Designing a minibinder against a Streptomyces DUF6292 family protein

The binder covers a surface made mostly of loops on its target, a DUF6292 family protein from Streptomyces. The site includes an acidic patch beside a short strand, a long loop with exposed backbone and nonpolar side chains, and part of a helix.

Target sequence: MIRQEWGTWPQALPHWPYVQALDQALTDRGIAPGIVRADRTSRAYCQVDRRQTLYKTLIWDVSRTGARGGVRLHWDEETGWAYAKLGSSPNDLLLTAPVTPLHRVFASPDDVAHVADGLVRHWRTPDGEYGAEWDRASEIRTACEAFRHYRVC

The starting binder has 71 residues and two helices: HKEKEKEKKEALKRLKKKLKQLIISFKKSIKEIIKRFKKNGINEDEIIELFRRIFRMYKRMFIQELFKFIQ

Predicted starting complex, target first:
Amino acid sequence: MIRQEWGTWPQALPHWPYVQALDQALTDRGIAPGIVRADRTSRAYCQVDRRQTLYKTLIWDVSRTGARGGVRLHWDEETGWAYAKLGSSPNDLLLTAPVTPLHRVFASPDDVAHVADGLVRHWRTPDGEYGAEWDRASEIRTACEAFRHYRVC
Amino acid sequence: HKEKEKEKKEALKRLKKKLKQLIISFKKSIKEIIKRFKKNGINEDEIIELFRRIFRMYKRMFIQELFKFIQ
Repeated sequence: MIRQEWGTWPQALPHWPYVQALDQALTDRGIAPGIVRADRTSRAYCQVDRRQTLYKTLIWDVSRTGARGGVRLHWDEETGWAYAKLGSSPNDLLLTAPVTPLHRVFASPDDVAHVADGLVRHWRTPDGEYGAEWDRASEIRTACEAFRHYRVC
Repeated sequence: HKEKEKEKKEALKRLKKKLKQLIISFKKSIKEIIKRFKKNGINEDEIIELFRRIFRMYKRMFIQELFKFIQ
């Protein structure tokens, strides 16, 4: 069970099942992140993008990466997976980029966990080609669309 | 104010530099993806989905930089 700080009630968010599936895959590999956040973007971003999107963020600090720096994985329902390599301080951004080896917005949790494993344990830049989609992607995509439509700026 | 005009000029210069960097980064990303897909024979709907993701991500970054400049 995730005990991280949440900005909202996690069960109410339509992408929560994807958060749960990924958390299980990461835990099974022994690489649970220190921070898990799932929310919708701030209404302040309505001026930028004209709508809020659903996202999730996973953070591993230096205590979890063997002192190389922190790792952040970020998912957004429109833009899919992106990663960041952080310095010794969590505010020290060294590199951020899309995870292009994960082809799908709803990439399978196992493939995401595989990419995370390389980043967290080996400081490895994501590579390979992973086209598998999460088996509940169609259902959850529909739920996310319905939720976002209700919350239009 | 002369000070306010100078700040606007510097902000515009920073914006132009940032937008140029985003364009270069976007072009590199597209070229690399095309090269990988030709090499690996990746499924057409996966290519379309990945390009849609990348396009949306860079569009968002462009708009965010413009809004920082306006504010």

All structures here are computed rather than measured, so every effect on binding is a prediction. Each variant makes two replacements in the incumbent, the best binder so far.

1. Q: What does Arg36His+Arg60Lys do? A: It is predicted to impair binding. In helix 1, His36 still reaches target Glu129 but loses arginine's salt bridge to it and the hydrogen bonds to target Thr100. In helix 2, Lys60 keeps the salt bridges to target Asp76 and Glu78. The clearer loss is at position 36, though either replacement could be responsible.

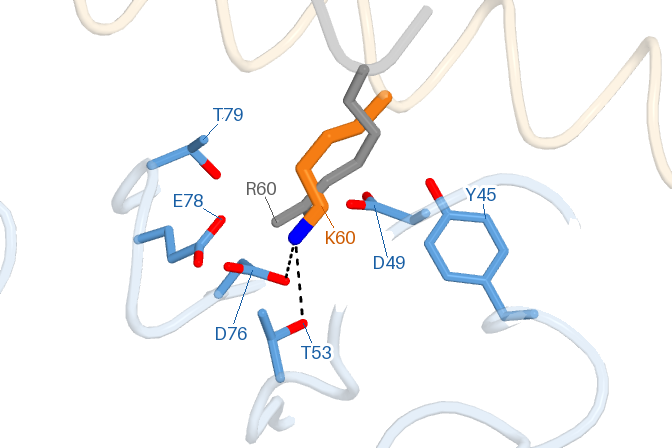
Arg60Lys, with the old side chain gray, the new one orange, and target residues including Thr53, Asp76 and Glu78 blue. In every panel, a dashed line is a polar contact in that particular model; a bond that most other predictions lack is treated as absent in the text.

2. Q: How does Arg60Gln+Gln71Glu fare? A: This pair is predicted to impair binding. Neutral Gln60 trades the salt bridges with target Asp76 and Glu78 for a hydrogen bond to target Thr79, probably a poor exchange beside an acidic patch. The binder's last residue makes no lasting contact in either form.

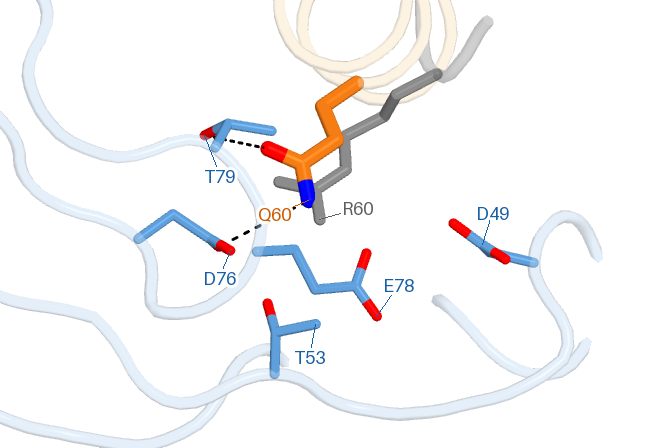
Arg60Gln near target Asp76, Glu78 and Thr79.

3. Q: What about Asn40Tyr+Leu50Lys? A: The variant is predicted to impair binding. Tyr40, in the binder's connecting loop, loses asparagine's contact with target Glu129. Lys50 in helix 2 gives up leucine's packing against target Thr100 and His103, and the binder shifts. A charge may be unwelcome at this packing site.

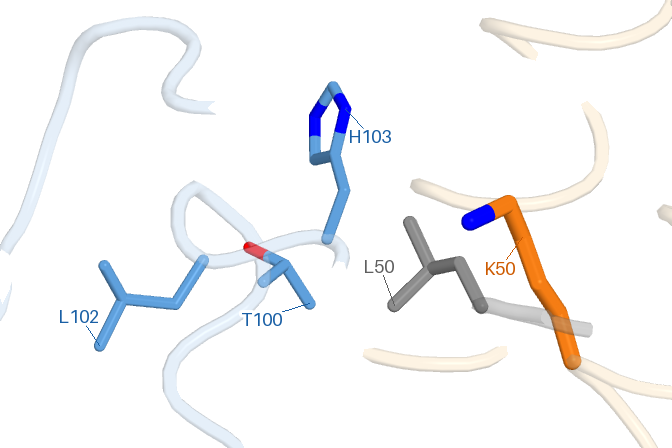
Leu50Lys with target Thr100, Leu102 and His103.

4. Q: What follows from Glu46Gln+Arg53Lys? A: These helix 2 replacements are predicted to impair binding. Arg53 hydrogen-bonds to the backbone of target Thr79, Trp81 and Leu102, whereas Lys53 only grazes the surface. Gln46 loses glutamate's hydrogen bond to target His103, and the binder moves. Lysine's single amino group probably cannot span the sites that arginine's broad guanidinium reaches.

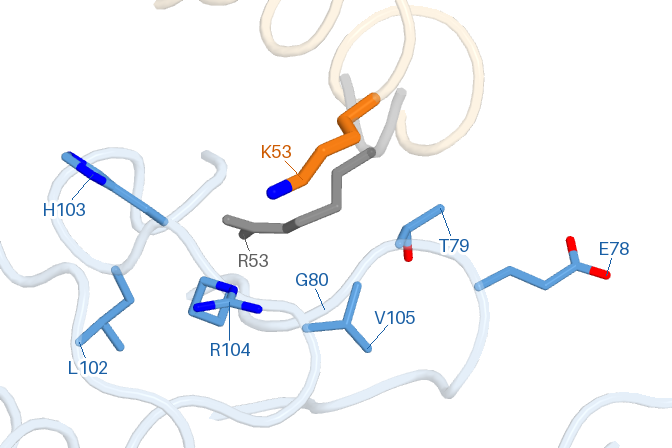
Arg53Lys beside target Thr79, Leu102 and His103.

5. Q: How does Arg60Phe+Phe67Ser compare? A: It is predicted to impair binding. Phe60 rests against target Arg50 and Thr79 but cannot form arginine's salt bridges. Near the end of helix 2, the small Ser67 retains little of phenylalanine's contact with target Val48. Both losses may matter.

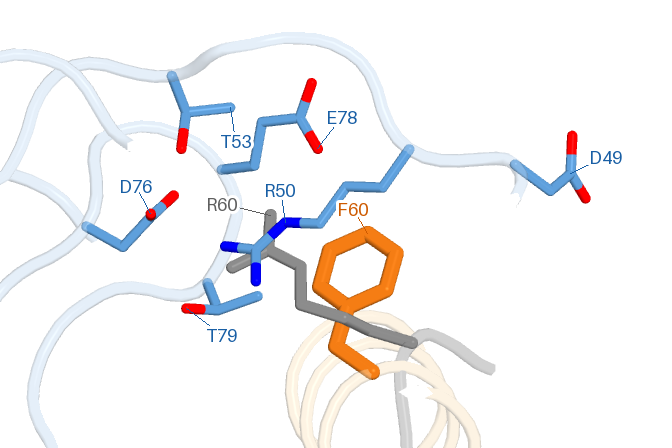
Arg60Phe among target Arg50, Asp76, Glu78 and Thr79.

6. Q: What is the effect of Phe37Trp+Arg60Met? A: Together they are predicted to impair binding. Binder position 37 has no stable target contact with either ring. Met60 leans on target Tyr45 instead of pairing with the acidic patch, again suggesting that nonpolar packing is a poor substitute for arginine here.

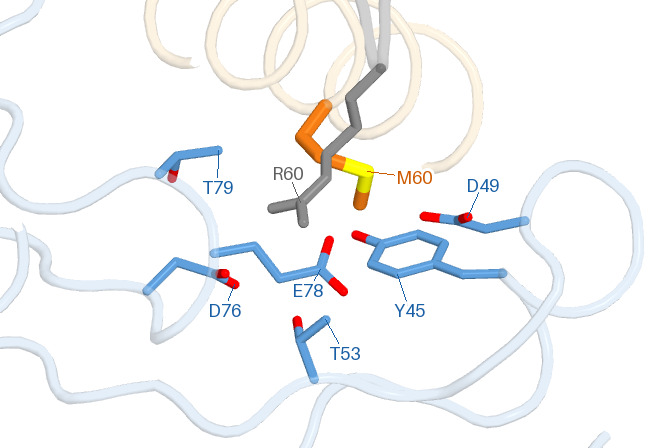
Arg60Met with target Tyr45, Asp76 and Glu78.

7. Q: And Met57Gln+Gln64Val? A: This helix 2 pair is predicted to impair binding. Gln57 adds hydrogen bonds to the backbone of target Thr79 and Trp81 but loses methionine's contact with target Ala82. Val64 packs more fully against target Tyr45. The new bonds may not repay the cost of removing water from glutamine's amide.

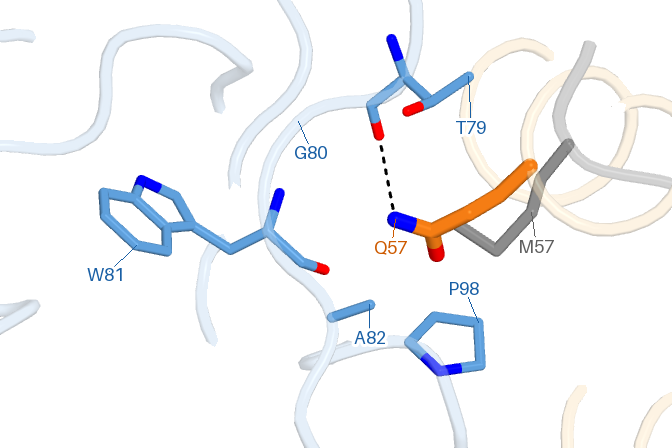
Met57Gln near target Thr79, Trp81, Ala82 and Pro98.

8. Q: What happens with Arg53His+Arg60Glu? A: It is predicted to impair binding severely. The binder cannot be placed reliably, so its new contacts are unknown. Plausibly, His53 is too short to reproduce arginine's backbone bonds, while Glu60 repels target Asp76 and Glu78.

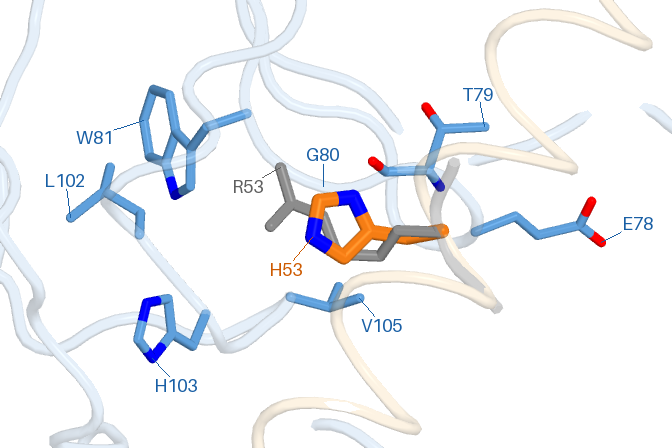
Arg53His with target Thr79, Trp81 and Leu102.

9. Q: How does Arg36His+Gln64Val perform? A: The combination is predicted to impair binding. His36 again loses the bonds to target Thr100 and the salt bridge to target Glu129, while Val64 settles against target Tyr45. Neither replacement is tested alone, so their shares are uncertain.

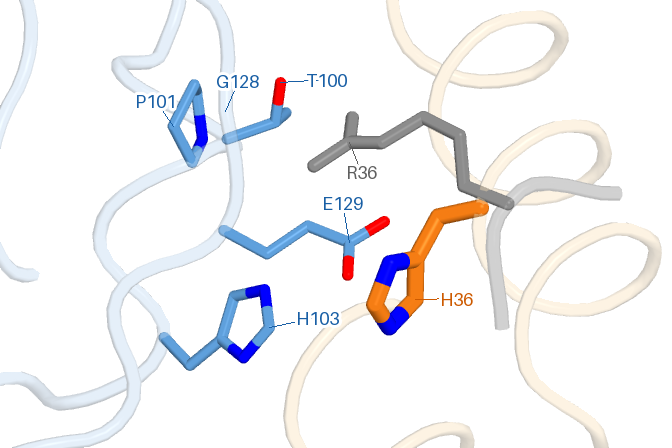
Arg36His beside target Thr100 and Glu129.

10. Q: What does Glu32Asp+Met61Gln do? A: It is predicted to improve binding and becomes the incumbent. Neither old side chain has a steady partner on the target. Now Asp32 in helix 1 hydrogen-bonds to target Thr100, and Gln61 in helix 2 to the backbone of target Thr96. Each helix gains a polar hold on the same loop, and either or both may explain the benefit.

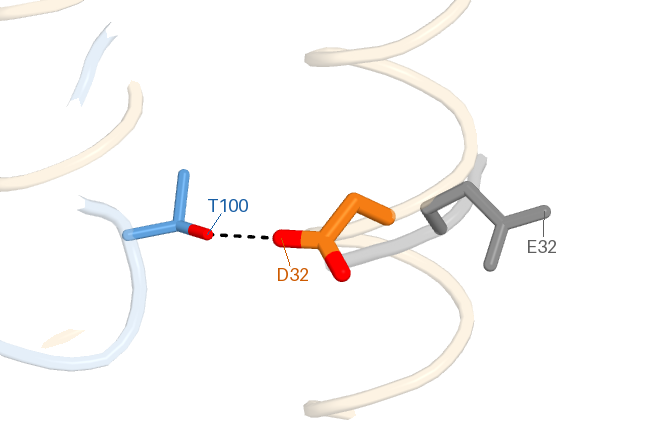
Glu32Asp next to target Thr100.

11. Q: What about Arg36Ala+Glu46Lys? A: Relative to the new incumbent, it is predicted to impair binding greatly. Ala36 cannot make arginine's bonds to target Thr100, Gly128 and Glu129. Lys46 loses the hydrogen bond to target His103 and replaces a salt bridge to target Arg104 with a close, probably repulsive, pair of positive charges.

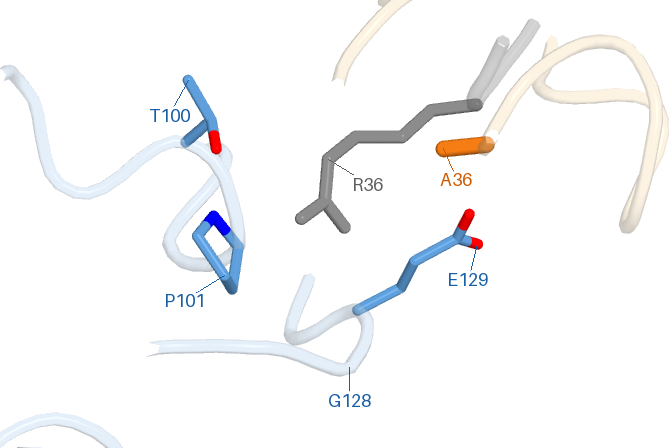
Arg36Ala with target Thr100, Pro101, Gly128 and Glu129.

12. Q: How does Arg36Glu+Met57Phe fare? A: It is predicted to leave binding about unchanged, so the incumbent stays. Glu36 loses arginine's bonds and faces the like charge of target Glu129, which gains a salt bridge to binder Lys39. Phe57 extends methionine's packing to target Ala82 and Thr96. Gains and losses may cancel.

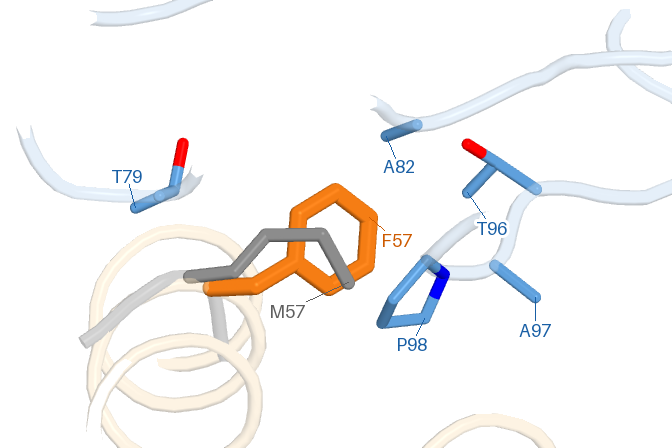
Met57Phe among target Thr79, Ala82, Thr96, Ala97 and Pro98.

13. Q: What comes of Ile54Tyr+Phe67Leu? A: The pair is predicted to impair binding sharply. Tyr54 in helix 2 keeps contact with target Pro98 and reaches target Thr100, but the binder shifts, perhaps to accommodate the ring. Where Phe67 covers target Tyr45, Gln47 and Val48, Leu67 merely brushes that glutamine.

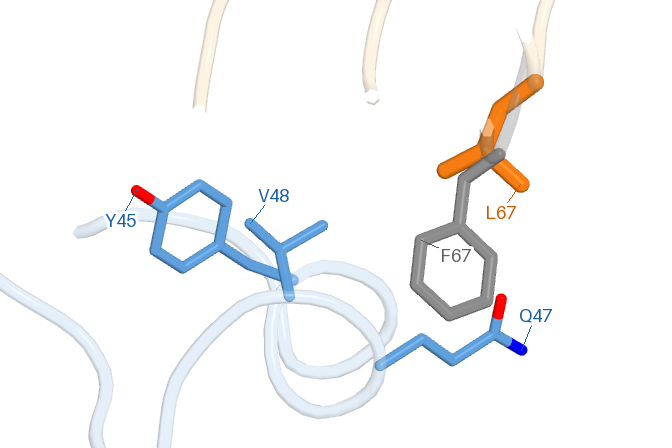
Phe67Leu near target Tyr45, Gln47 and Val48.

14. Q: And Met57Leu+Ile63Asp? A: This variant is predicted to improve binding, and both replacements carry forward. Leu57 keeps methionine's contacts with target Thr79, Ala97 and Pro98 and adds target Ala82, suggesting a snug fit for its branched, nonpolar side chain. Asp63 touches target Val48 as isoleucine does, so its contribution is unclear.

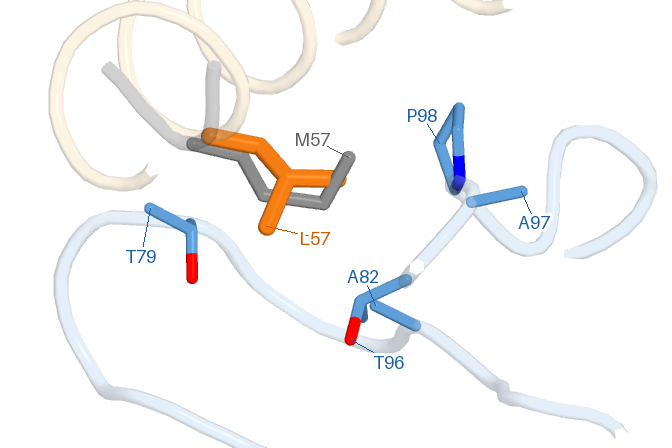
Met57Leu with target Thr79, Ala82, Ala97 and Pro98.

15. Q: What is the effect of Asn40Lys+Ile54Thr? A: It is predicted to improve binding and takes over as the incumbent. Lys40 gives up asparagine's hydrogen bond to target Glu129, while the smaller Thr54 stays against target Pro98. Binder Gln21 gains contact with target Leu93, but binder Glu46 loses its salt bridge to target Arg104. These contacts do not readily explain the gain.

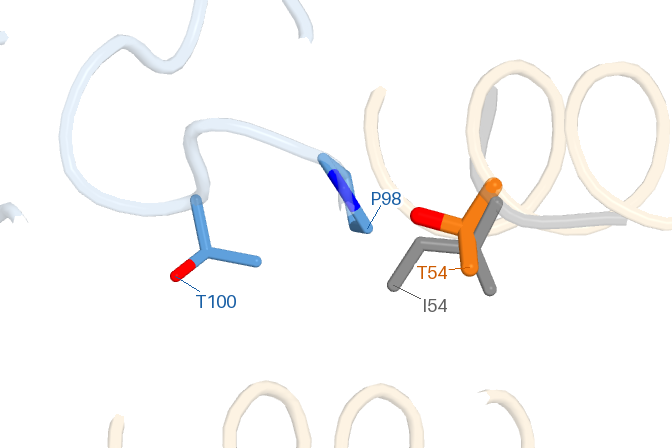
Ile54Thr beside target Pro98 and Thr100.

16. Q: How does Arg36Met+Leu50Phe compare? A: It is predicted to impair binding by a wide margin. Met36 still lies against target Thr100 and Glu129, but without arginine's hydrogen bonds or salt bridge. Phe50 adds contact with target His103 as binder Glu46 loses its hold there, so the ring may be crowding its neighbour.

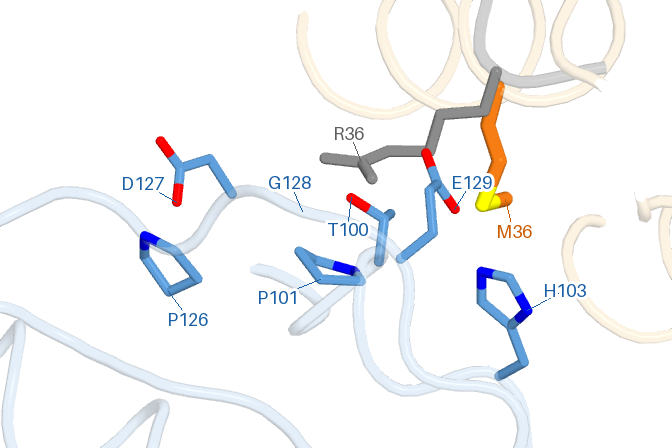
Arg36Met near target Thr100, Pro101, Gly128 and Glu129.

17. Q: What happens with Arg36His+Arg53Val? A: These replacements are predicted to impair binding. His36 hydrogen-bonds to both target Thr100 and Glu129 this time, though the salt bridge is gone. Val53 touches only target Thr79, and the loss of arginine's whole network of backbone bonds is a likely cost.

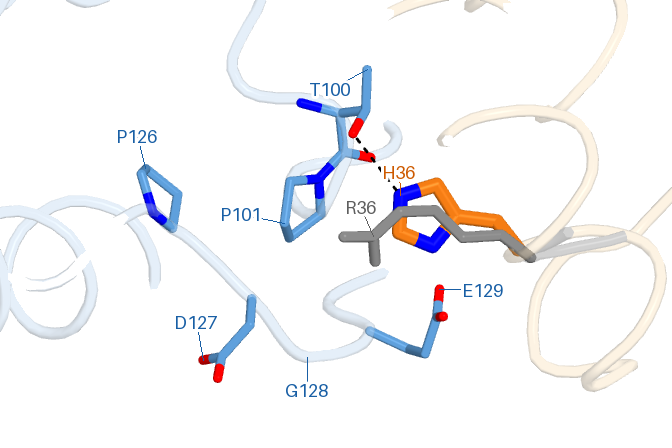
Arg36His with target Thr100, Pro101 and Glu129.

18. Q: What does Lys18Leu+Leu50Met do? A: It is predicted to impair binding. Both positions keep their partners: Leu18 in helix 1 meets target Leu93, and Met50 meets target Thr100. The cost may be indirect, since binder Glu46 loses its hydrogen bond to target His103 and binder Glu49 its salt bridge to target Arg104.

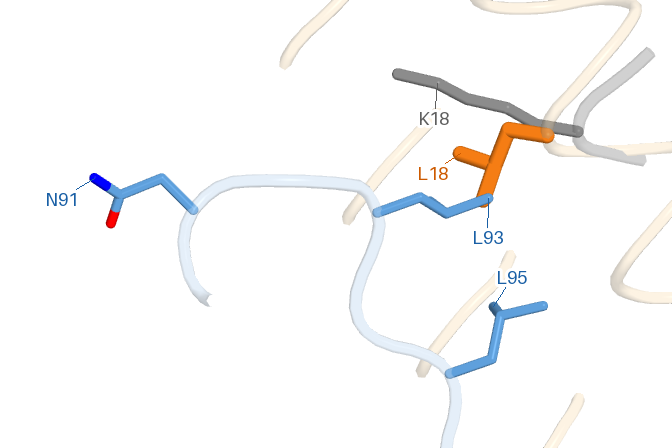
Lys18Leu beside target Asn91, Leu93 and Leu95.

The best design is variant 15, which carries Glu32Asp+Asn40Lys+Ile54Thr+Met57Leu+Met61Gln+Ile63Asp. Together these replacements are predicted to improve binding greatly over the start, and the interface is modelled with confidence.

Final sequence: HKEKEKEKKEALKRLKKKLKQLIISFKKSIKDIIKRFKKKGINEDEIIELFRRTFRLYKRQFDQELFKFIQ

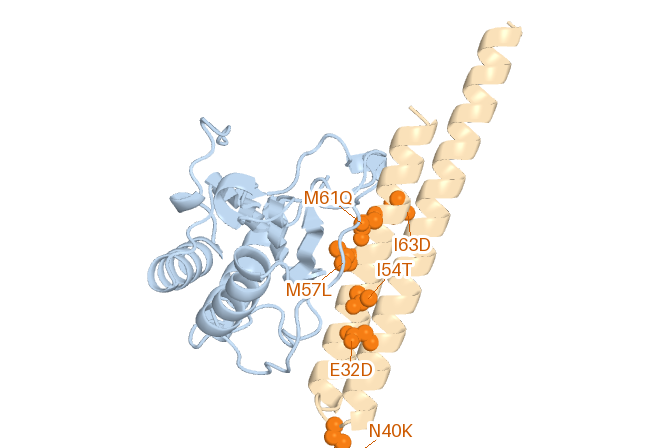
The final complex, with the target pale blue, the binder pale orange, and side chains that differ from the start as orange spheres.

So what does this target want from a binder? Replacements always come in pairs, so preferences at single positions are inferences. The predictions favor arginine at three binder positions: 53, to hydrogen-bond to the target backbone; 60, to pair with target Asp76 and Glu78; and 36, to link target Thr100 and Glu129. Only one variant gives up any of them without a predicted penalty, and it combines Glu36 with Phe57.

Around these anchors, the predictions favor binder Asp32 and Gln61 as hydrogen-bond partners for target Thr100 and Thr96, with binder Glu46 kept beside target His103. For the binder's packing positions, they favor leucine at 50, a nonpolar residue such as leucine at 57, a compact one such as threonine at 54, and phenylalanine at 67. Binder Lys40 and Asp63 belong to the best design but have no clear role.

The predictions argue against shortening or neutralizing binder Arg53 and Arg60, placing a positive charge near target Arg104, adding bulky rings at binder positions 50 and 54, or shrinking binder Phe67. Extra hydrogen bonds do not guarantee better predicted binding, as the variant with Gln57 shows.